Engineer: A loop arginine, just past three consecutive glutamates, marks this site on an acyl carrier protein from Alphaproteobacteria. The binder is an antibody Fv.

Target: MAIADVNDILFKLSGIAAEHFGVAGLQLRESTTAADVPGWDSIAHIQLMLRVEEEFGIRFKTVEIGGVQNVGELARRVMDHLRQ

Starting design: VH: QVQLVQSGAEVKKPGSSVKVSCKASGGTSGILMMSWVRQAPGQGLEWMGWIRAFVGNTNYAQKFQGRVIITADESSNTAYMELNSLKSEDTAVYYCAKPAYSSYDYGNLGGTRSRHIWGQGTMVTVSS VL: DIVLTQTPLSLPVSLGDQASISCRSSQSLVDDDGNTYLHWYLQKPGQSPKLLIYKVSNRLSGVPDRFSGSGSGTDFTLKISRVEAEDLGVYFCSQTIRPPILTFGAGTKLELK

Here is the predicted structure of the unmutated complex.
């Protein structure tokens, strides 16, 4: 089976985030933070994390939901959970 | 809204195989994961397995291990469940289901991690 | 694997009766977020299952208040205070503690005497 790399996950996250925040053509990078994306406040962040769980079929620990510094960290957390 | 549309009813002979399709439409993310559940006539719901289509890994219920193959095609947003070596007790309605994201739930986060979208079901009849 | 055991499997009632359905889990359904991931579905003939109650006791929007769920850890109960004709069908408990695994009890058929 192919193992997704960070760039593959970033591509899928960009699609999810574009729909979630209503930003057409949004392309996330590892360095992207919430401040870089219009509408990414604390409520929208929790909703995004829960949507990511449902889309990928994973479950974040409670401490992970509020603790991401940038999209690169989010993508690596997703990768870690997909490897279970 | 995401919708799951399954392939049509099938009649099969014992010892043969069936492959049921489940196409997702109306969403923007494509299929990233899918579960399969079946229900024999007059019986309960029985989980068969799941796929995480993005990475291609699967997990099958022990009862079906060795007989079920779950696959997905990202380009067509379609997941498949193939059941081999069919027996009369495999007569059932087969459902695909995936976790649901709903913006209605985020004003009330209590409903999160609890909801699924279900396909319409596919009747598979195994008879001589 | 988590096993959900429902009792009874068949529950004959008259309209207006109170109904009570039990579900027991082989393992705790409490997660590190403090939530308990036990849910109740109703399936009517020819339809896919529909969620009624999520996380033990929370009614989905549009579900009448005659439905109530209770329980903790491993033992759960769904009650219907006054059964109506639209309530007839098969009730399933379900759990989502370990996604993407989704398992169900065997079901309880609520039917007229």
């Amino acid at each position: 089976m192919a193992i997704a790399d960070v760039n593959d996950i970033l591509f899928k996250l960009s699609g999810i985030a574009a729909e979630h925040f209503g930003v057409a053509g949004l392309q996330l990078r590892e360095s992207t933070t919430a401040a870089d994306v219009p509408g990414w406040d604390s409520i929208a962040h929790i909703q995004l994390m829960l949507r990511v769980e449902e889309e990928f079929g994973i479950r974040f620990k409670t401490v992970e939901i509020g603790g991401v510094q940038n999209v690169g960290e989010l993508a690596r957390r997703v990768m870690d959970h997909l490897r279970q | 809204q995401v919708q799951l549309v399954q392939s049509g009813a099938e009649v099969k002979k014992p010892g043969s195989s069936v492959k049921v399709s489940c196409k997702a439409s109306g969403g923007t993310s494509g299929i990233l994961m899918m579960s399969w559940v079946r229900q024999a006539p007059g019986q309960g719901l029985e989980w068969m397995g799941w796929i995480r289509a993005f990475v291609g890994n699967t997990n099958y219920a022990q009862k079906f291990q060795g007989r079920v193959i779950i696959t997905a095609d990202e380009s067509s947003n379609t997941a498949y469940m193939e059941l081999n070596s069919l027996k009369s007790e495999d007569t059932a309605v087969y459902y695909c289901a995936k976790p649901a994201y709903s913006s209605y739930d985020y004003g009330n986060l209590g409903g999160t991690r609890s909801r699924h979208i279900w396909g319409q079901g596919t009747m598979v009849t195994v008879s001589s | 694997d988590i096993v959900l055991t429902q009792t009874p499997l068949s529950l004959p009632v008259s309209l207006g009766d109170q109904a009570s359905i039990s579900c027991r889990s082989s393992q705790s359904l409490v997660d590190d977020d403090g939530n308990t991931y036990l849910h109740w579905y109703l399936q009517k003939p020819g339809q896919s299952p529909k969620l009624l109650i999520y996380k033990v006791s929370n009614r989905l929007s549009g579900v009448p208040d005659r439905f109530s769920g209770s329980g903790s850890g491993t033992d759960f109960t769904l009650k219907i205070s006054r059964v109506e004709a639209e309530d007839l069908g098969v009730y399933f408990c379900s759990q989502t503690i370990r996604p993407p695994i989704l398992t169900f009890g065997a079901g309880t058929k609520l039917e007229l005497k």

Analyst: Every structure and change in binding here is predicted, not measured. Numbering is sequential along each chain. Binder residues are labelled heavy or light, and the rest, like that arginine, Arg59, are the target's. Each candidate is built on and compared with the working design, the best so far.

Engineer: Does the binder attach better after light Asp32Asn?

Analyst: No, it is predicted to attach less well. The aspartate hydrogen-bonds to Thr62, and with asparagine no reliable pose emerges. The two are similar in size, so the charge may matter.

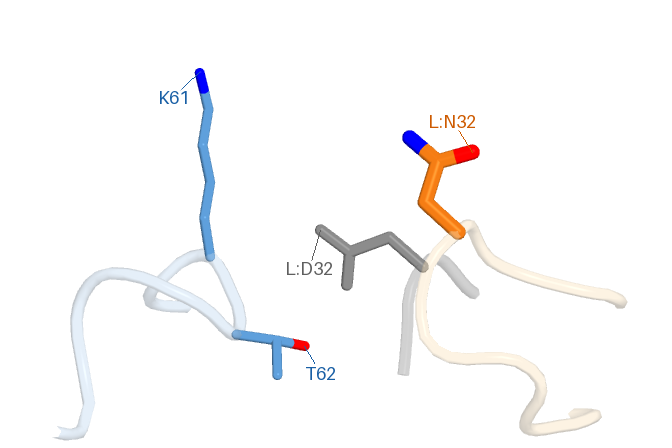
Light Asp32Asn overlaid on the earlier pose near Lys61 and Thr62, with the old side chain gray, the new orange and target residues blue. Only one of the repeated predictions is pictured each time, with dashes for its possible hydrogen bonds; the text counts only contacts that most of the models share.

Engineer: Rate heavy Met33Ser for affinity: positive, negative or null.

Analyst: Negative, the prediction says. Methionine rests against Phe56 and Gly57, while serine only grazes Glu54 and Gly57. It seems too short and polar to cover that patch.

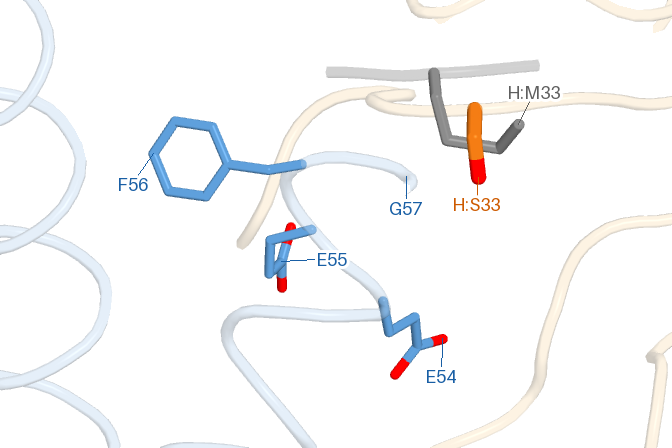
Heavy Met33Ser beside Glu54, Glu55, Phe56 and Gly57.

Engineer: What do heavy Leu32Tyr, Phe54Asp and Thr112Ser do to binding?

Analyst: Predicted binding becomes far weaker. The leucine touches Lys12, Glu55 and Phe56, the threonine Leu50, and the phenylalanine a patch including Asp8, Ile9 and Phe56. The candidate has no dependable pose. Aspartate plausibly suits neither those hydrophobic residues nor Asp8, but its effect isn't isolated.

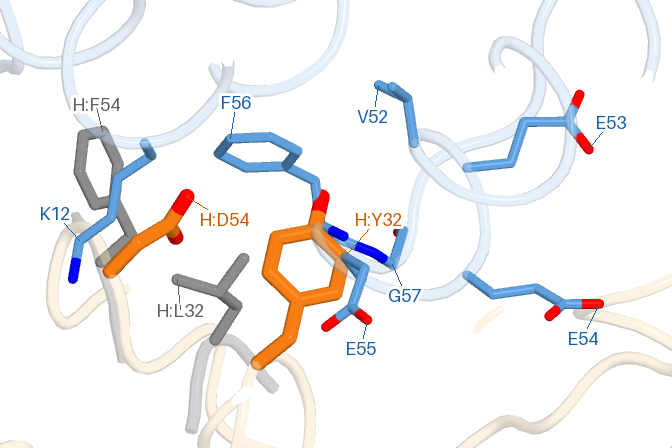
Heavy Phe54Asp and Leu32Tyr overlaid on the earlier pose near Lys12, Glu55 and Phe56.

Engineer: Do heavy Val55Gly, Asn57Ser and Ala100Thr make a weaker binder?

Analyst: Not weaker, about equivalent as modelled. The valine's contact with Leu82 and the asparagine's with Met1 vanish, while heavy position 100 still brushes Glu54. The lost contacts appear dispensable here, and the working design stays.

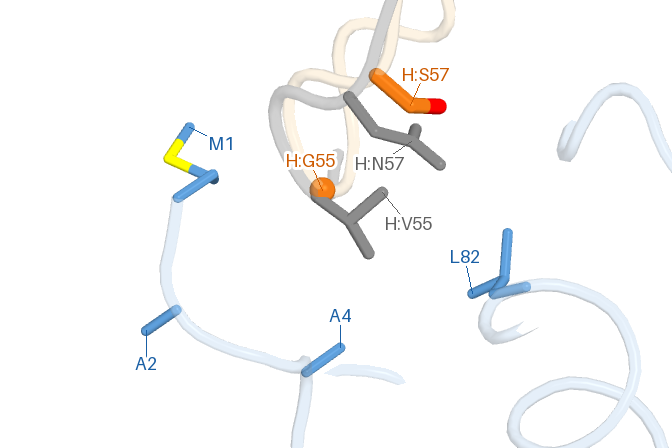
Heavy Val55Gly and Asn57Ser near Met1, Ala4 and Leu82.

Engineer: Does it attach better with heavy Gly27Arg and Tyr104Val?

Analyst: Yes, it is predicted to, and both edits enter the working design. Neither old residue has a steady contact, whereas arginine lies against Glu19 and valine grazes Gln47. Heavy Ser29 gains a hydrogen bond to Glu55, and heavy Ile31 meets Lys12 and Ile16, as heavy Thr28 and Leu32 give up contacts. That loop may fit better, though neither edit earns sole credit.

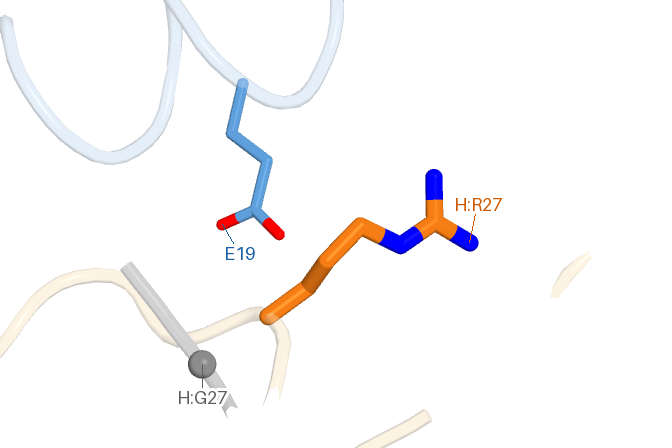
Heavy Gly27Arg beside Glu19.

Engineer: How do heavy Ser29Met and Phe54Asp with light Thr96Glu rate for affinity?

Analyst: Strongly negative, as computed, with no trustworthy pose. At stake are the serine's bond to Glu55, the phenylalanine's broad packing and the threonine's backbone bond to Arg59. Heavy Phe54Asp is again a suspect, again in company.

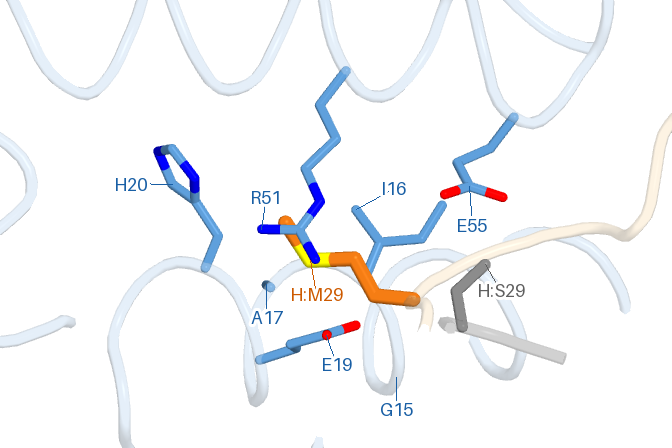
Heavy Ser29Met overlaid on the earlier pose near Ile16, Glu19 and Glu55.

Engineer: What follows from heavy Ser29Tyr, Val55Leu and Gly111Leu?

Analyst: Modelled binding becomes stronger, and all three carry forward. Serine bonds only to Glu55. Tyrosine keeps that bond, adds one to Arg51 and a backbone bond to Lys12, and lies across Gly15, Ile16, Glu19 and Glu55. Heavy Leu55 reaches Arg83 as well as Leu82, while heavy Leu111 finds no steady partner. Covering more surface probably helps.

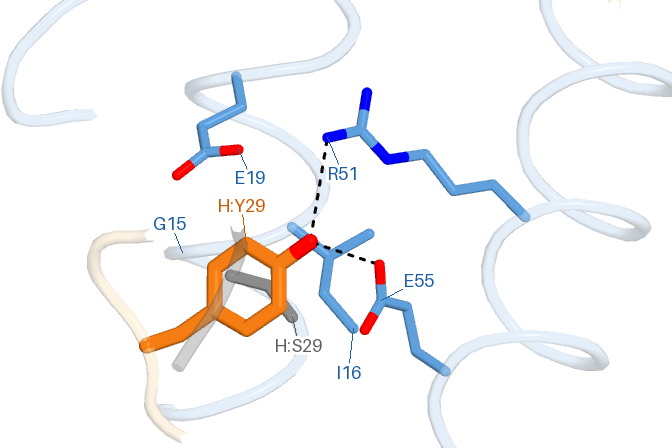
Heavy Ser29Tyr among Gly15, Ile16, Glu19, Arg51 and Glu55.

Engineer: Is it a weaker binder with heavy Arg27Asp, Tyr101Phe and Arg113Leu?

Analyst: Yes, far weaker in prediction, and its placement is uncertain. In the working design, heavy Arg27 forms a salt bridge with Glu55, heavy Arg113 another with Glu53, and heavy Tyr101 leans on Arg51. Removing two positive charges and adding a negative one probably suits this acidic stretch poorly.

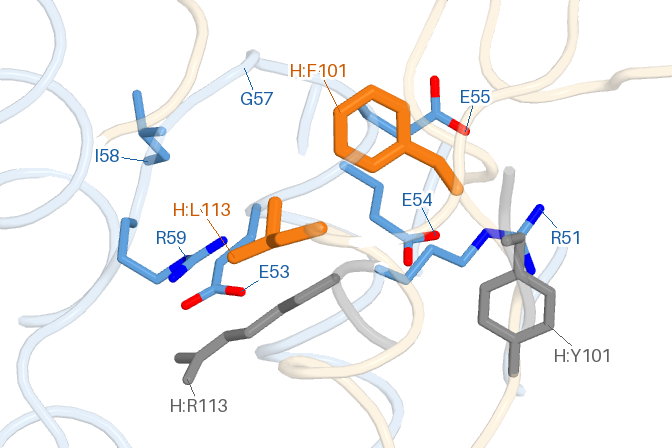
Heavy Arg113Leu and Tyr101Phe overlaid on the earlier pose near Arg51, Glu53 and Arg59.

Engineer: Do heavy Tyr29Arg, Ala100Val and Tyr106Trp improve attachment?

Analyst: No, it is expected to attach less well. The arginine pairs with Glu19 and Glu55, tryptophan gains Gln47, and valine loses a faint touch on Glu54. The tyrosine's packing against Gly15 and Ile16 goes, as does heavy Arg27's salt bridge. New charge pairs apparently need not repay lost packing.

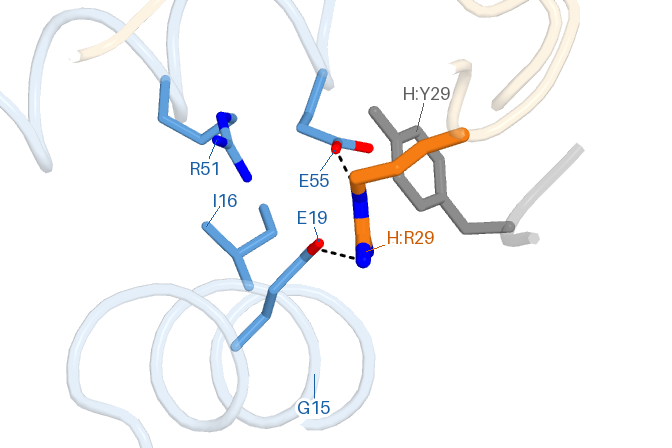
Heavy Tyr29Arg near Ile16, Glu19 and Glu55, with the old binder overlaid on the new pose.

Engineer: Rate heavy Tyr101Ser for affinity.

Analyst: Positive, by prediction, so it joins the working design. Serine gives up the ring's contact with Arg51 but keeps the backbone bond to Glu54. Heavy Arg27 and Tyr29 trade bonds to Glu55 for contacts with Glu19, and heavy Gly30's backbone bonds to Lys12. The smaller residue may let that neighbouring loop settle.

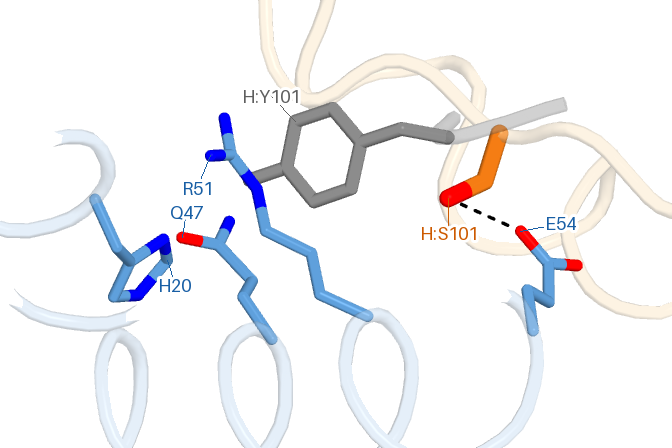
Heavy Tyr101Ser near His20, Gln47, Arg51 and Glu54.

Engineer: What consequence do heavy Tyr29Glu and Arg113Leu have?

Analyst: Computed binding becomes far weaker, without a credible pose. Glutamate puts negative charge where tyrosine touches Glu19 and Glu55, and leucine cannot keep the arginine's salt bridge to Glu53. Either could hurt.

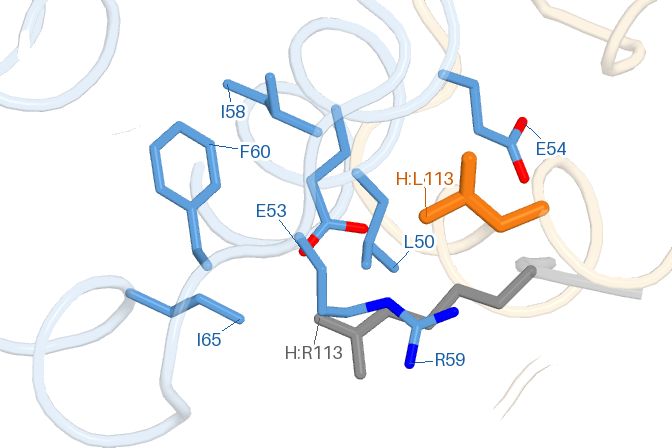
Heavy Arg113Leu overlaid on the earlier pose near Glu53, Glu54 and Arg59.

Engineer: Do heavy Arg113Ser and Ser114Thr weaken the binder?

Analyst: Yes, greatly, as modelled. The new serine only skims Arg59, losing the Glu53 salt bridge and the backbone bond to Glu54. Heavy position 114 has no lasting contact either way, which suggests the arginine is the main loss.

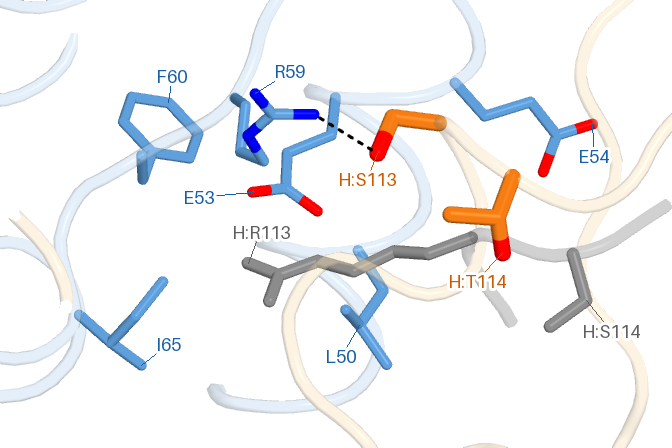
Heavy Arg113Ser and Ser114Thr near Glu53, Glu54 and Arg59.

Engineer: Is attachment better after heavy Asn57Ala and Ser101His?

Analyst: No, predicted attachment is poorer. The asparagine by now bonds to Leu82's backbone, whereas alanine touches Met1. Histidine bonds to Glu55 but loses serine's backbone bond to Glu54. Either exchange could be responsible.

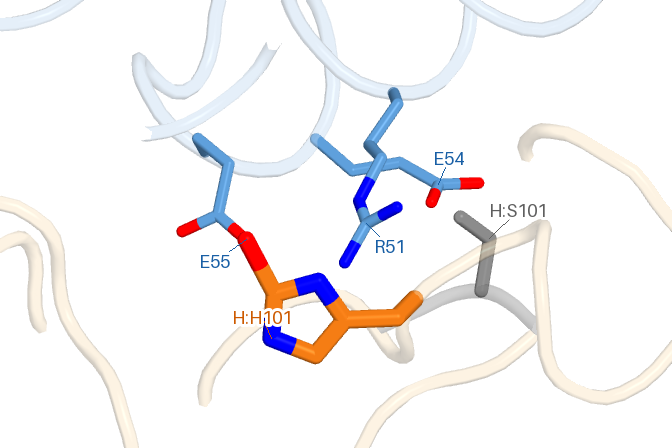
Heavy Ser101His near Arg51, Glu54 and Glu55.

Engineer: Positive, negative or null for heavy Arg52Tyr, Pro99Tyr and Tyr106Leu?

Analyst: Strongly negative for predicted affinity. The arginine bonds to the backbones of Gly57 and His81, while its replacement bonds to Phe56's backbone and touches Leu82. Heavy position 99 moves from Glu54 to Gly57, the leucine loses a slight touch on Gln47, and heavy Asn57's bond to Leu82 goes. The new packing seemingly cannot replace those hydrogen bonds.

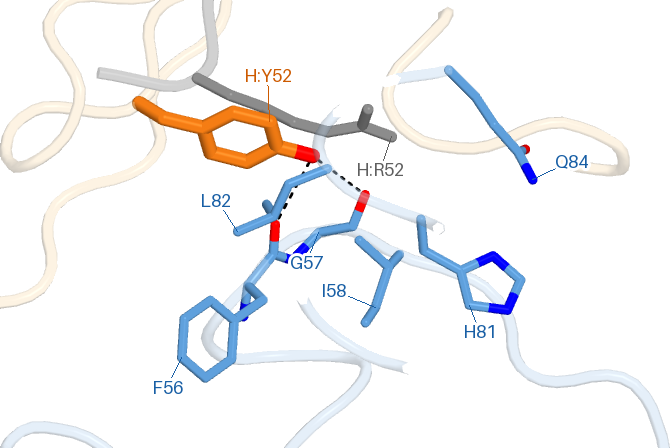
Heavy Arg52Tyr near Phe56, Gly57, His81 and Leu82.

Engineer: What does heavy Arg113Ala do to binding?

Analyst: It becomes far weaker in prediction. Alanine keeps none of the contacts with Glu53, Glu54 or Arg59, and the pose shifts. This single edit isolates the arginine's value, which apparently outweighs any repulsion from nearby Arg59.

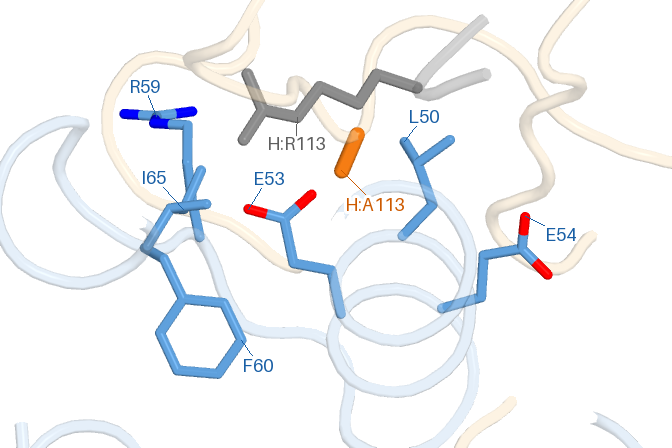
Heavy Arg113Ala near Glu53, Glu54 and Arg59.

Engineer: Do heavy Arg52Asn and light Asp32Glu make it weaker?

Analyst: Yes, much weaker as computed, with no reliable pose to inspect. Asparagine may be too short to span Gly57 and His81 as arginine does. Glutamate keeps the charge but may overshoot aspartate's bonds to Thr62.

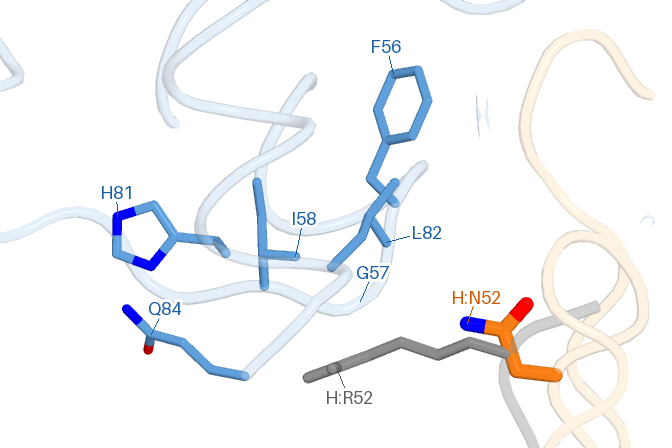
Heavy Arg52Asn near Gly57, His81 and Leu82.

Engineer: Does it attach better with heavy Arg52Tyr and Arg113Lys?

Analyst: No, it is predicted to attach far less well, and its position is unresolved. Lysine could in principle still pair with Glu53, but keeping that charge is not enough when the arginine bonding to Gly57 and His81 also goes. Lysine's own effect remains unknown.

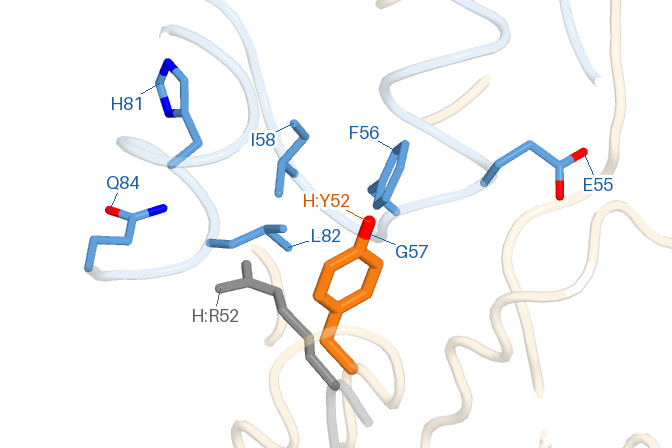
Heavy Arg52Tyr overlaid on the earlier pose near Phe56, Gly57 and His81.

Engineer: How does light Arg98Glu rate for affinity?

Analyst: Null, most likely, on the prediction, so the working design stays. Neither residue steadily touches the target, which may explain the tolerance. Heavy Ser101's backbone bond to Glu54 also disappears without evident cost.

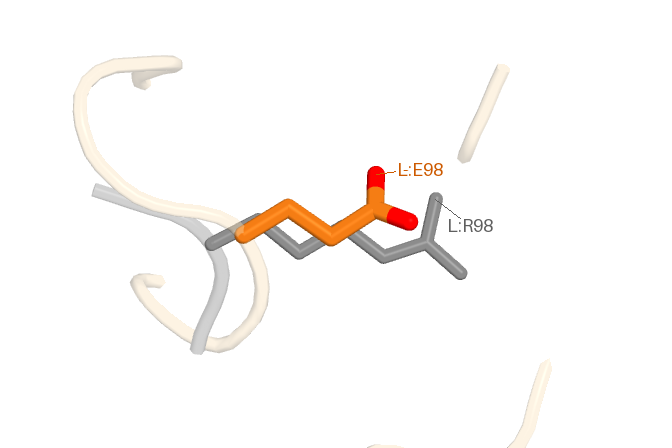
Light Arg98Glu, with no target residue near enough to draw.

Engineer: Which design comes out best overall?

Analyst: The one carrying heavy Gly27Arg, Ser29Tyr, Val55Leu, Tyr101Ser, Tyr104Val and Gly111Leu. It is predicted to bind far better than the start, with a confidently modelled interface.

Final design: VH: QVQLVQSGAEVKKPGSSVKVSCKASGRTYGILMMSWVRQAPGQGLEWMGWIRAFLGNTNYAQKFQGRVIITADESSNTAYMELNSLKSEDTAVYYCAKPASSSVDYGNLGLTRSRHIWGQGTMVTVSS VL: DIVLTQTPLSLPVSLGDQASISCRSSQSLVDDDGNTYLHWYLQKPGQSPKLLIYKVSNRLSGVPDRFSGSGSGTDFTLKISRVEAEDLGVYFCSQTIRPPILTFGAGTKLELK

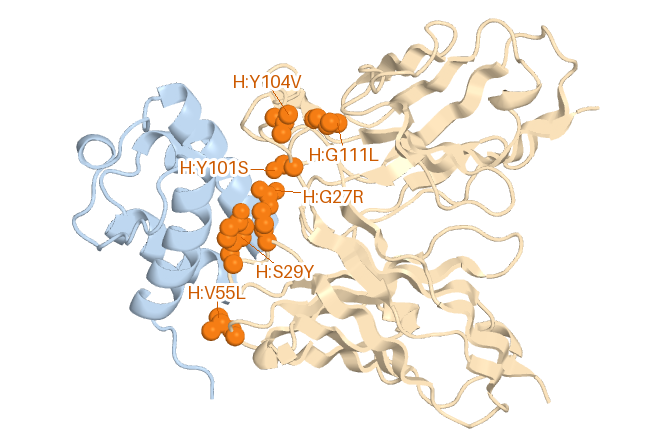
The final complex, with the target pale blue, the binder pale orange and side chains that differ from the start as orange spheres.

Engineer: What does this target want from a binder?

Analyst: The predictions favor arginine at heavy 113 against Glu53, methionine at heavy 33 over Phe56 and Gly57, aspartate at light 32 for Thr62, and serine over tyrosine at heavy 101. Single edits support each.

Grouped edits suggest arginine at heavy 27 near Glu19, tyrosine at heavy 29 across Gly15 and Ile16, arginine at heavy 52 for the target's backbone, and hydrophobic side chains at heavy 54 and 55 around Ile9 and Leu82. The predictions argue against acidic residues at heavy 27, 29 or 54, and against trading close packing for extra salt bridges.